# Nanobody variants against a bacterial DUF1905 protein

The target is a bacterial protein containing a DUF1905 domain. The nanobody's site covers the N-terminal strand, nearby strands and loops, and a helix bearing acidic side chains.

Target sequence: MIIVFEAKLWEWDARRADSWVFVSLPADASEDIRELSAEPRRGFGSVRVRVTIGATSWKTSIFPDGSREAYVLPLKRAVREAEGLGVGDTCTVTVELVDF

Starting nanobody: EVQLVESGGGVVQPGGSLRLSCAASGFALSSYLTYWYRQAAGIERELIAYINKGDAAFYVDSVKGRFTISRDNSENTMYLQMNSLRAEDTGLYYCARSERKGKVWYIRIDAVPHWGQGTLVTVSS

Modelled complex:
Amino acid sequence: MIIVFEAKLWEWDARRADSWVFVSLPADASEDIRELSAEPRRGFGSVRVRVTIGATSWKTSIFPDGSREAYVLPLKRAVREAEGLGVGDTCTVTVELVDF
Amino acid sequence: EVQLVESGGGVVQPGGSLRLSCAASGFALSSYLTYWYRQAAGIERELIAYINKGDAAFYVDSVKGRFTISRDNSENTMYLQMNSLRAEDTGLYYCARSERKGKVWYIRIDAVPHWGQGTLVTVSS
Repeated sequence: MIIVFEAKLWEWDARRADSWVFVSLPADASEDIRELSAEPRRGFGSVRVRVTIGATSWKTSIFPDGSREAYVLPLKRAVREAEGLGVGDTCTVTVELVDF
Repeated sequence: EVQLVESGGGVVQPGGSLRLSCAASGFALSSYLTYWYRQAAGIERELIAYINKGDAAFYVDSVKGRFTISRDNSENTMYLQMNSLRAEDTGLYYCARSERKGKVWYIRIDAVPHWGQGTLVTVSS
């Protein structure tokens, strides 16, 4: 299953220079992913994915946020620099579920 | 009713070119992510390319630099320009519309019926 959506980059703690940067998956897409990922013994809480943003594609995991309403995707500095993305920017995100 | 009609397939030599068309009716291409996939005999469906609402395109590695997806929203038609064709490009070519839930588009290439009959591309010497 491949999912395509628009998302805004946000920062966990804007007061820290080394703060994590994320995008959030839409709640409806997150619900569909949770239903497909009902295998509790493997990657509990997290889901393995291939992500594409612009010209950059990589394998990683998405994690439920503290509310458990949505998954979040961490964006490493190298990815942000390669795509010219900063906090507050919007990008098109493609997520492919790789273990299903 | 929603329909997609593929055309433009044929027999070409290796290194040749073809342009496929996908005429859509019953919905606006501009409102969906739309894509091409292909199927050779006895092989699973292979995604080739998709184009989003903003006309940004994605290609699988096997066709990058050889194929170009485009669309004409005024004619409600999507195209696939195929250049430098190889024997492994032989197969039935299909276009499809993504499933949309709100602002999220889904491509489930293996889980949906074909939208149209497809158009056959044969690359042979």

All structures and binding effects here are computed predictions, so experiments might show something different. Numbering is sequential along each chain, with no antibody scheme.

At the start, the binder's CDR3 runs along the target's first strand, with W105 and I107 making backbone hydrogen bonds to target V4 and I2, respectively. Binder V104 rests against target P26 and A29, Y106 against M1, I3 and D32, and R108 against M1. Target D32 also takes a hydrogen bond from Y106 and forms a salt bridge with K101. Outside CDR3, binder L33 touches target V4, F58 touches T52, and Y50 hydrogen bonds to T94.

Each candidate is built on and compared with the parent sequence, meaning the best design so far.

## Candidate 1: V104T+W105I

With V104T+W105I introduced, predicted affinity falls sharply. Threonine puts a hydroxyl where valine meets the nonpolar target residues P26 and A29, while isoleucine removes the ring lying on target V4. Either could hurt, but there is no reliable pose to inspect.

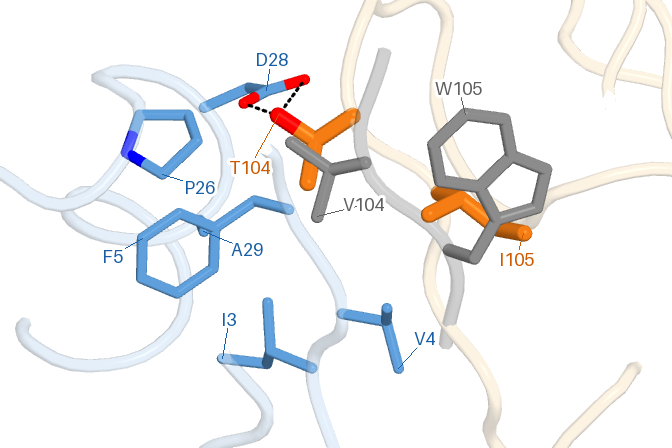
V104T+W105I near target V4, P26 and A29, with old side chains gray, new ones orange and target residues blue. The close-ups each come from a single predicted structure, whose polar contacts are dashed; the discussion ignores those that don't recur across predictions.

## Candidate 2: W105M+R108V

The binder with W105M+R108V is expected to bind far less avidly than the parent sequence, and its placement is uncertain. Flexible methionine may cover target V4 less well than a flat indole, and valine may be too short to reach target M1.

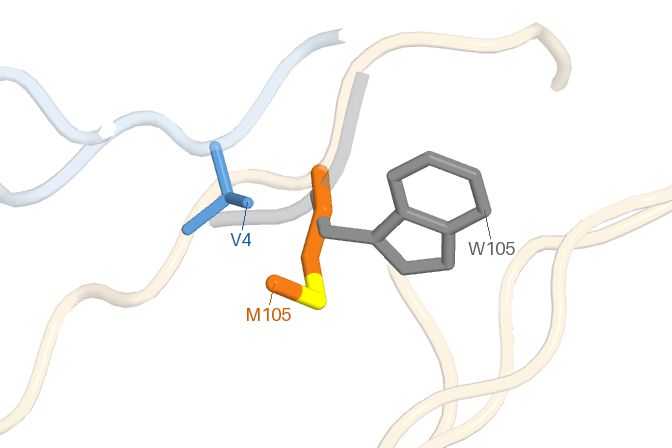
W105M beside target V4.

## Candidate 3: W105M+Y106T

W105M+Y106T: a much worse binder, by prediction. Both neighbouring CDR3 aromatics are gone, and no dependable pose emerges. Threonine keeps a hydrogen-bonding hydroxyl, but probably cannot span the distance to target D32 or cover M1 and I3 as tyrosine does.

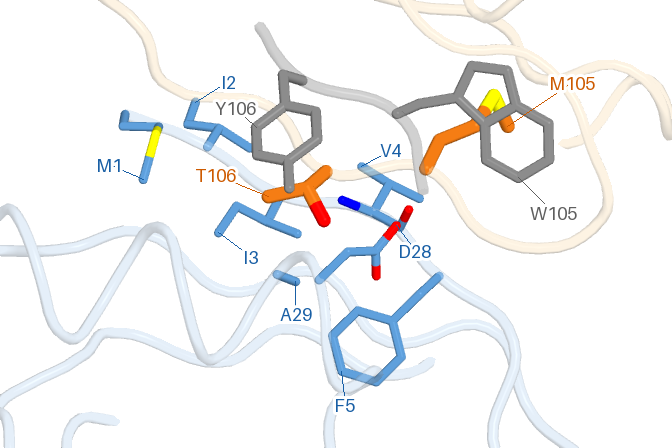
W105M+Y106T laid onto the parent's pose, near target M1, I3 and V4.

## Candidate 4: V104L+Y106F

Scoring V104L+Y106F suggests much poorer binding, with no clear docking position. Both mutations look conservative, but phenylalanine lacks the hydroxyl that bonds to target D32, and leucine presents a different shape to target P26 and A29. Their effects cannot be separated.

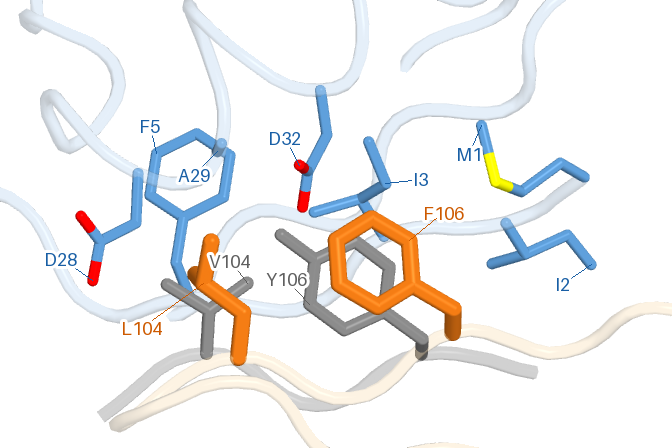
V104L+Y106F among target M1, I3, A29 and D32.

## Candidate 5: A56V+S98A

As for A56V+S98A, the binder ends up with better predicted binding. Neither position 56 in CDR2 nor 98 in CDR3 holds a lasting contact with the target, before or after. Elsewhere, binder V104 gains target I3 and binder R108 leaves target M1. A shift in loop shape is plausible, though the contacts do not establish a cause. Both mutations carry forward into the new parent sequence.

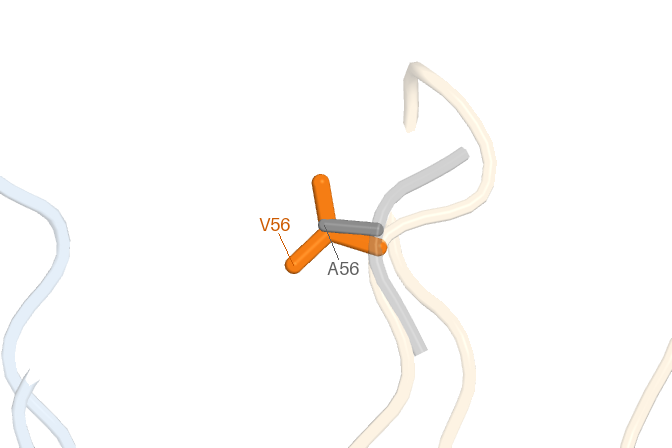
A56V, with no target residue close enough to draw.

## Candidate 6: K103E+V104W

After K103E+V104W, modelled affinity is about the same. Binder K103 only grazes target V4 and F5, and glutamate makes no persistent contact. Tryptophan keeps valine's partners, adds target F5 and D28, and hydrogen bonds to D28, while binder I107 gains target V4.

However, binder K101 and Y106 lose their polar links to target D32, and Y106 comes off target I3. The gains and losses appear to cancel, and the parent sequence stays.

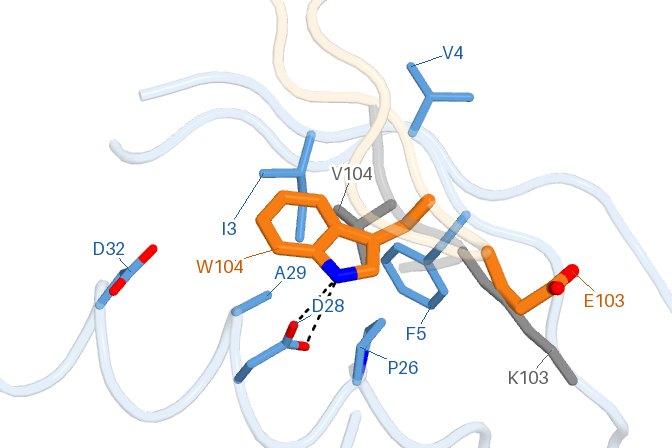
K103E+V104W near target F5, P26, D28 and D32.

## Candidate 7: L33G+W105S

With L33G+W105S introduced, computed affinity drops steeply and no trustworthy pose remains. Glycine deletes the CDR1 side chain that touches target V4. Serine could in principle keep tryptophan's backbone bond to V4, but a small polar residue may support that strand pairing poorly.

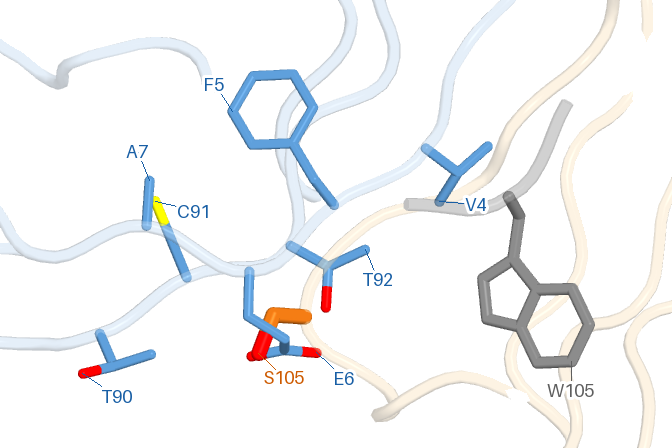
W105S laid onto the parent's pose, near target V4, F5 and T92.

## Candidate 8: F58Y+V104T

The binder with F58Y+V104T is predicted to bind about as avidly as the parent sequence. Tyrosine lies on target T52 just as phenylalanine does. Threonine, branched like valine, holds target I3 but gives up P26 and A29, which suggests those contacts are dispensable here. Neither mutation is kept.

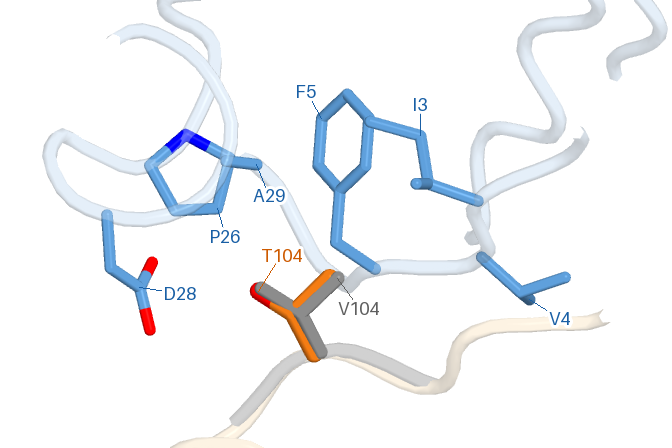
V104T near target I3, P26 and A29.

## Candidate 9: Y50F+I107F

Y50F+I107F: a far worse binder in the prediction. Binder F50 still touches target V4 and T94, but has no hydroxyl to bond to T94. Binder F107 retains its backbone bond and packing with target I2 and also reaches V4. The lost hydrogen bond is the visible suspect, although the bulkier ring at 107 may also carry a cost.

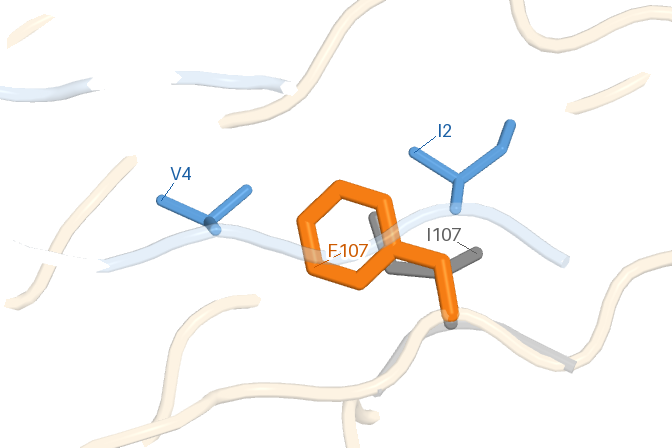
I107F beside target I2 and V4.

## Candidate 10: Y50E+Y106Q

Scoring Y50E+Y106Q suggests far poorer binding, and the binder cannot be placed with confidence. Both replacements can form hydrogen bonds, but neither offers a ring to lie on target V4 and T94 or on M1 and I3. Polarity alone seems a poor substitute for these tyrosines.

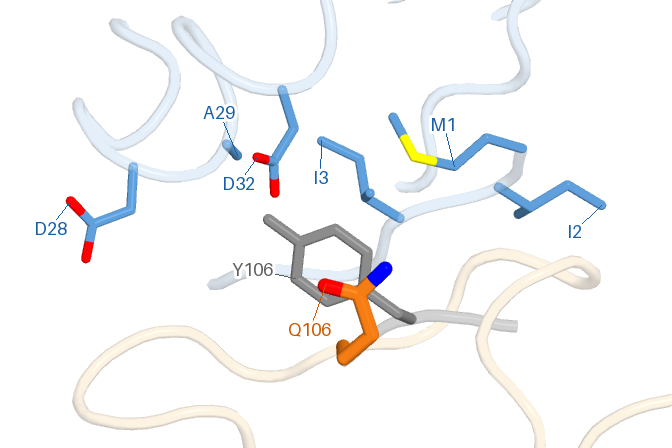
Y106Q laid onto the parent's pose, near target M1, I3 and D32.

## Candidate 11: W105Y+Y106P

As for W105Y+Y106P, modelled binding ends up much worse, without a settled pose. Proline cannot replace tyrosine's hydrogen bond to target D32. It also constrains the backbone between binder residues 105 and 107, which may disrupt their pairing with the target strand.

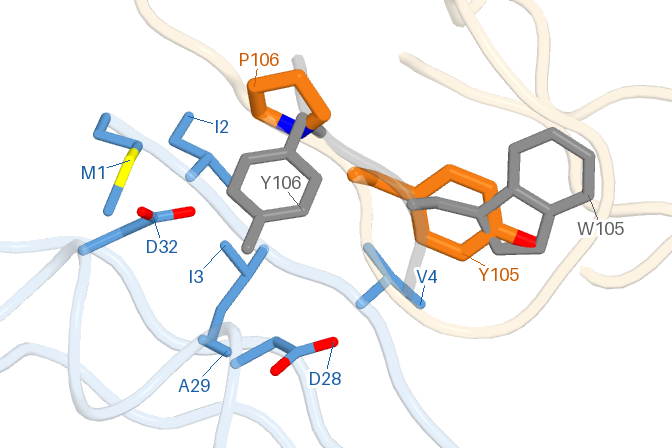
W105Y+Y106P laid onto the parent's pose, near target I2, V4 and D32.

## Candidate 12: F58Y+W105Y

After F58Y+W105Y, predicted affinity is lower. The packing on target T52 and the backbone bond to target V4 both survive, so the contacts do not explain the loss. Since F58Y is tolerated in candidate 8, W105Y is the likelier cause, though it is not tested alone.

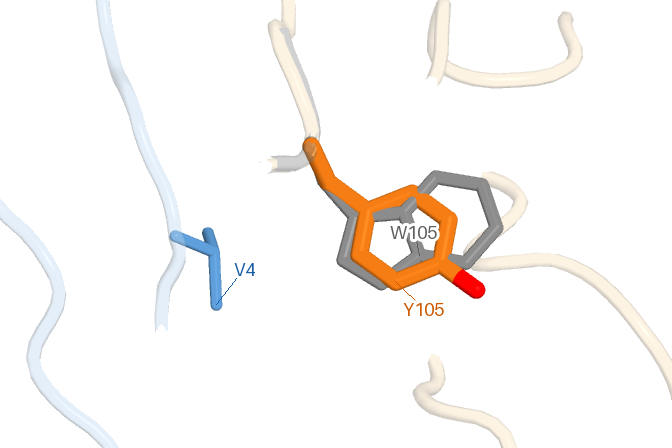
W105Y beside target V4.

## Candidate 13: V104T+W105I

With V104T+W105I introduced, this time alongside A56V+S98A, expected affinity falls. Binder T104 keeps target I3 and A29 but loses P26, and I105 preserves the backbone bond to target V4. Candidate 8 tolerates V104T, so suspicion again rests on losing tryptophan, whose side chain may matter even when the backbone bond is intact.

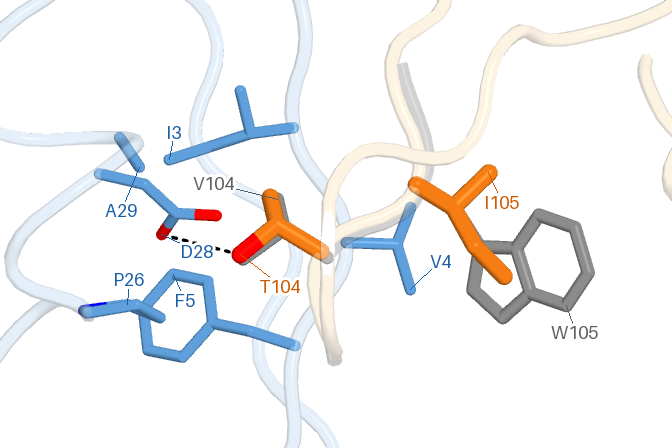
V104T+W105I near target I3, V4, P26 and A29.

## Candidate 14: A57T+I109L

The binder with A57T+I109L is expected to bind more avidly than the parent sequence. Binder position 57 has no stable target contact as either residue, while L109 brushes target I2 where isoleucine has no regular partner. Binder F58 gains target T94, and Y106 stops packing against target D32 but keeps its hydrogen bond. The benefit may be indirect, and neither mutation can claim it alone. Both join the parent sequence.

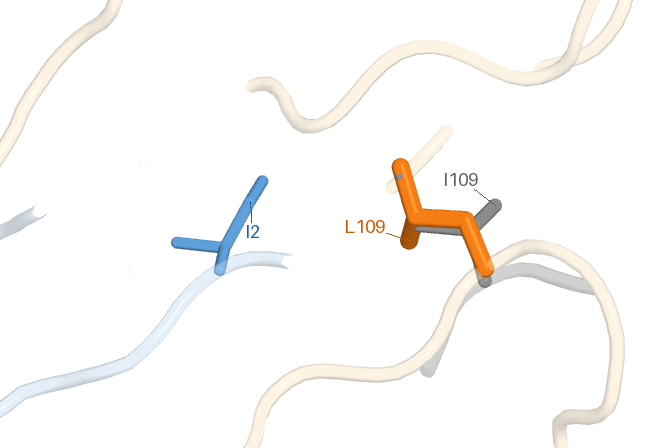
I109L beside target I2.

## Candidate 15: F58N+W105V

F58N+W105V: a much weaker binder as modelled, with no convincing pose. Asparagine removes the ring covering target T52 and T94, and valine greatly shrinks the residue paired with target V4. Losing aromatic surface in both CDR2 and CDR3 is a plausible reason.

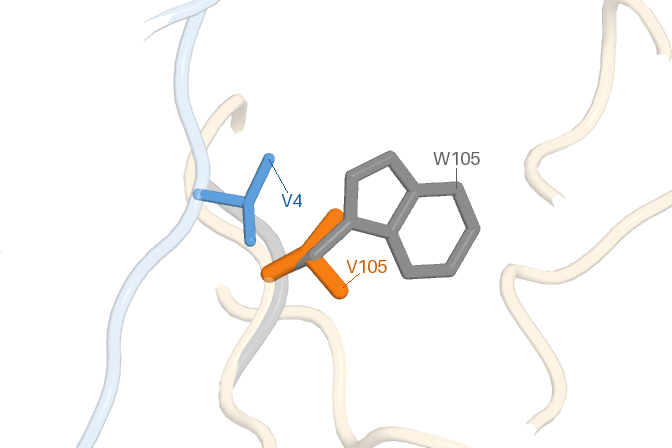
W105V beside target V4.

## Candidate 16: Y50F+L109I

Scoring Y50F+L109I suggests poorer binding. Binder F50 stays on target V4 but loses the hydrogen bond to T94, and returning to I109 removes the light touch on target I2. The binder's framework K64 also loses its bond to the backbone of target A55. As in candidate 9, the Y50 hydroxyl looks useful, but the second mutation may contribute. The parent sequence stays.

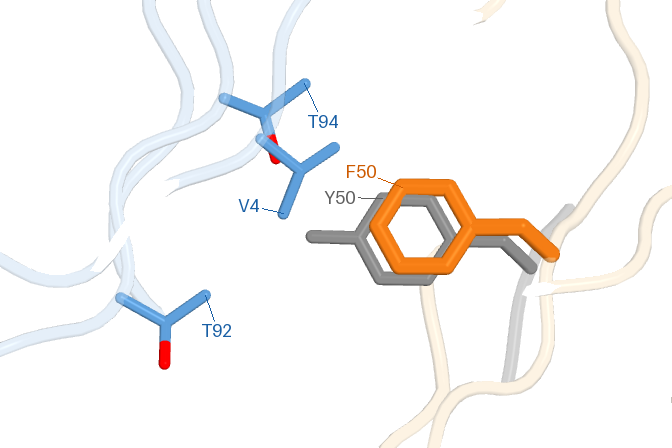
Y50F near target V4, T92 and T94.

## The resulting design: A56V+A57T+S98A+I109L

Candidate 14 is the best overall and is predicted to bind far better than the start, with moderate confidence in its modelled interface.

Final sequence: EVQLVESGGGVVQPGGSLRLSCAASGFALSSYLTYWYRQAAGIERELIAYINKGDVTFYVDSVKGRFTISRDNSENTMYLQMNSLRAEDTGLYYCARAERKGKVWYIRLDAVPHWGQGTLVTVSS

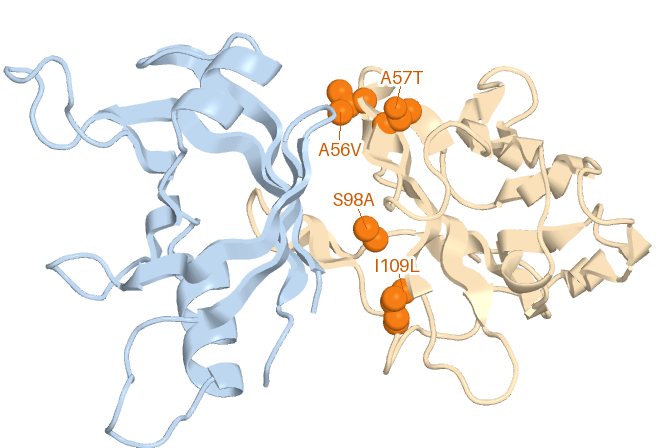
The final complex, with the target pale blue, the binder pale orange and the side chains of A56V+A57T+S98A+I109L as orange spheres.

## What this target wants from a binder

The predictions favor a CDR3 that pairs with the target backbone at V4 and I2 through binder W105 and I107. Between them, Y106 supplies a ring for target M1 and I3 and a hydroxyl for D32, which also pairs with the binder's positively charged K101. Binder position 104 is more permissive, accepting valine, threonine or tryptophan in some combinations, each touching target I3.

Around this core, the favored design sets nonpolar binder L33 and L47 against target V4 and I2, an aromatic residue at 58 against target T52, and the Y50 hydroxyl against target T94. Binder K64 adds a hydrogen bond to the backbone of target A55.

The predictions argue against replacing binder W105, Y106 or Y50, even with another aromatic: every candidate that does so fares worse, though always with a second mutation present. The computed gains come from keeping these residues and making modest changes at positions with little or no direct target contact.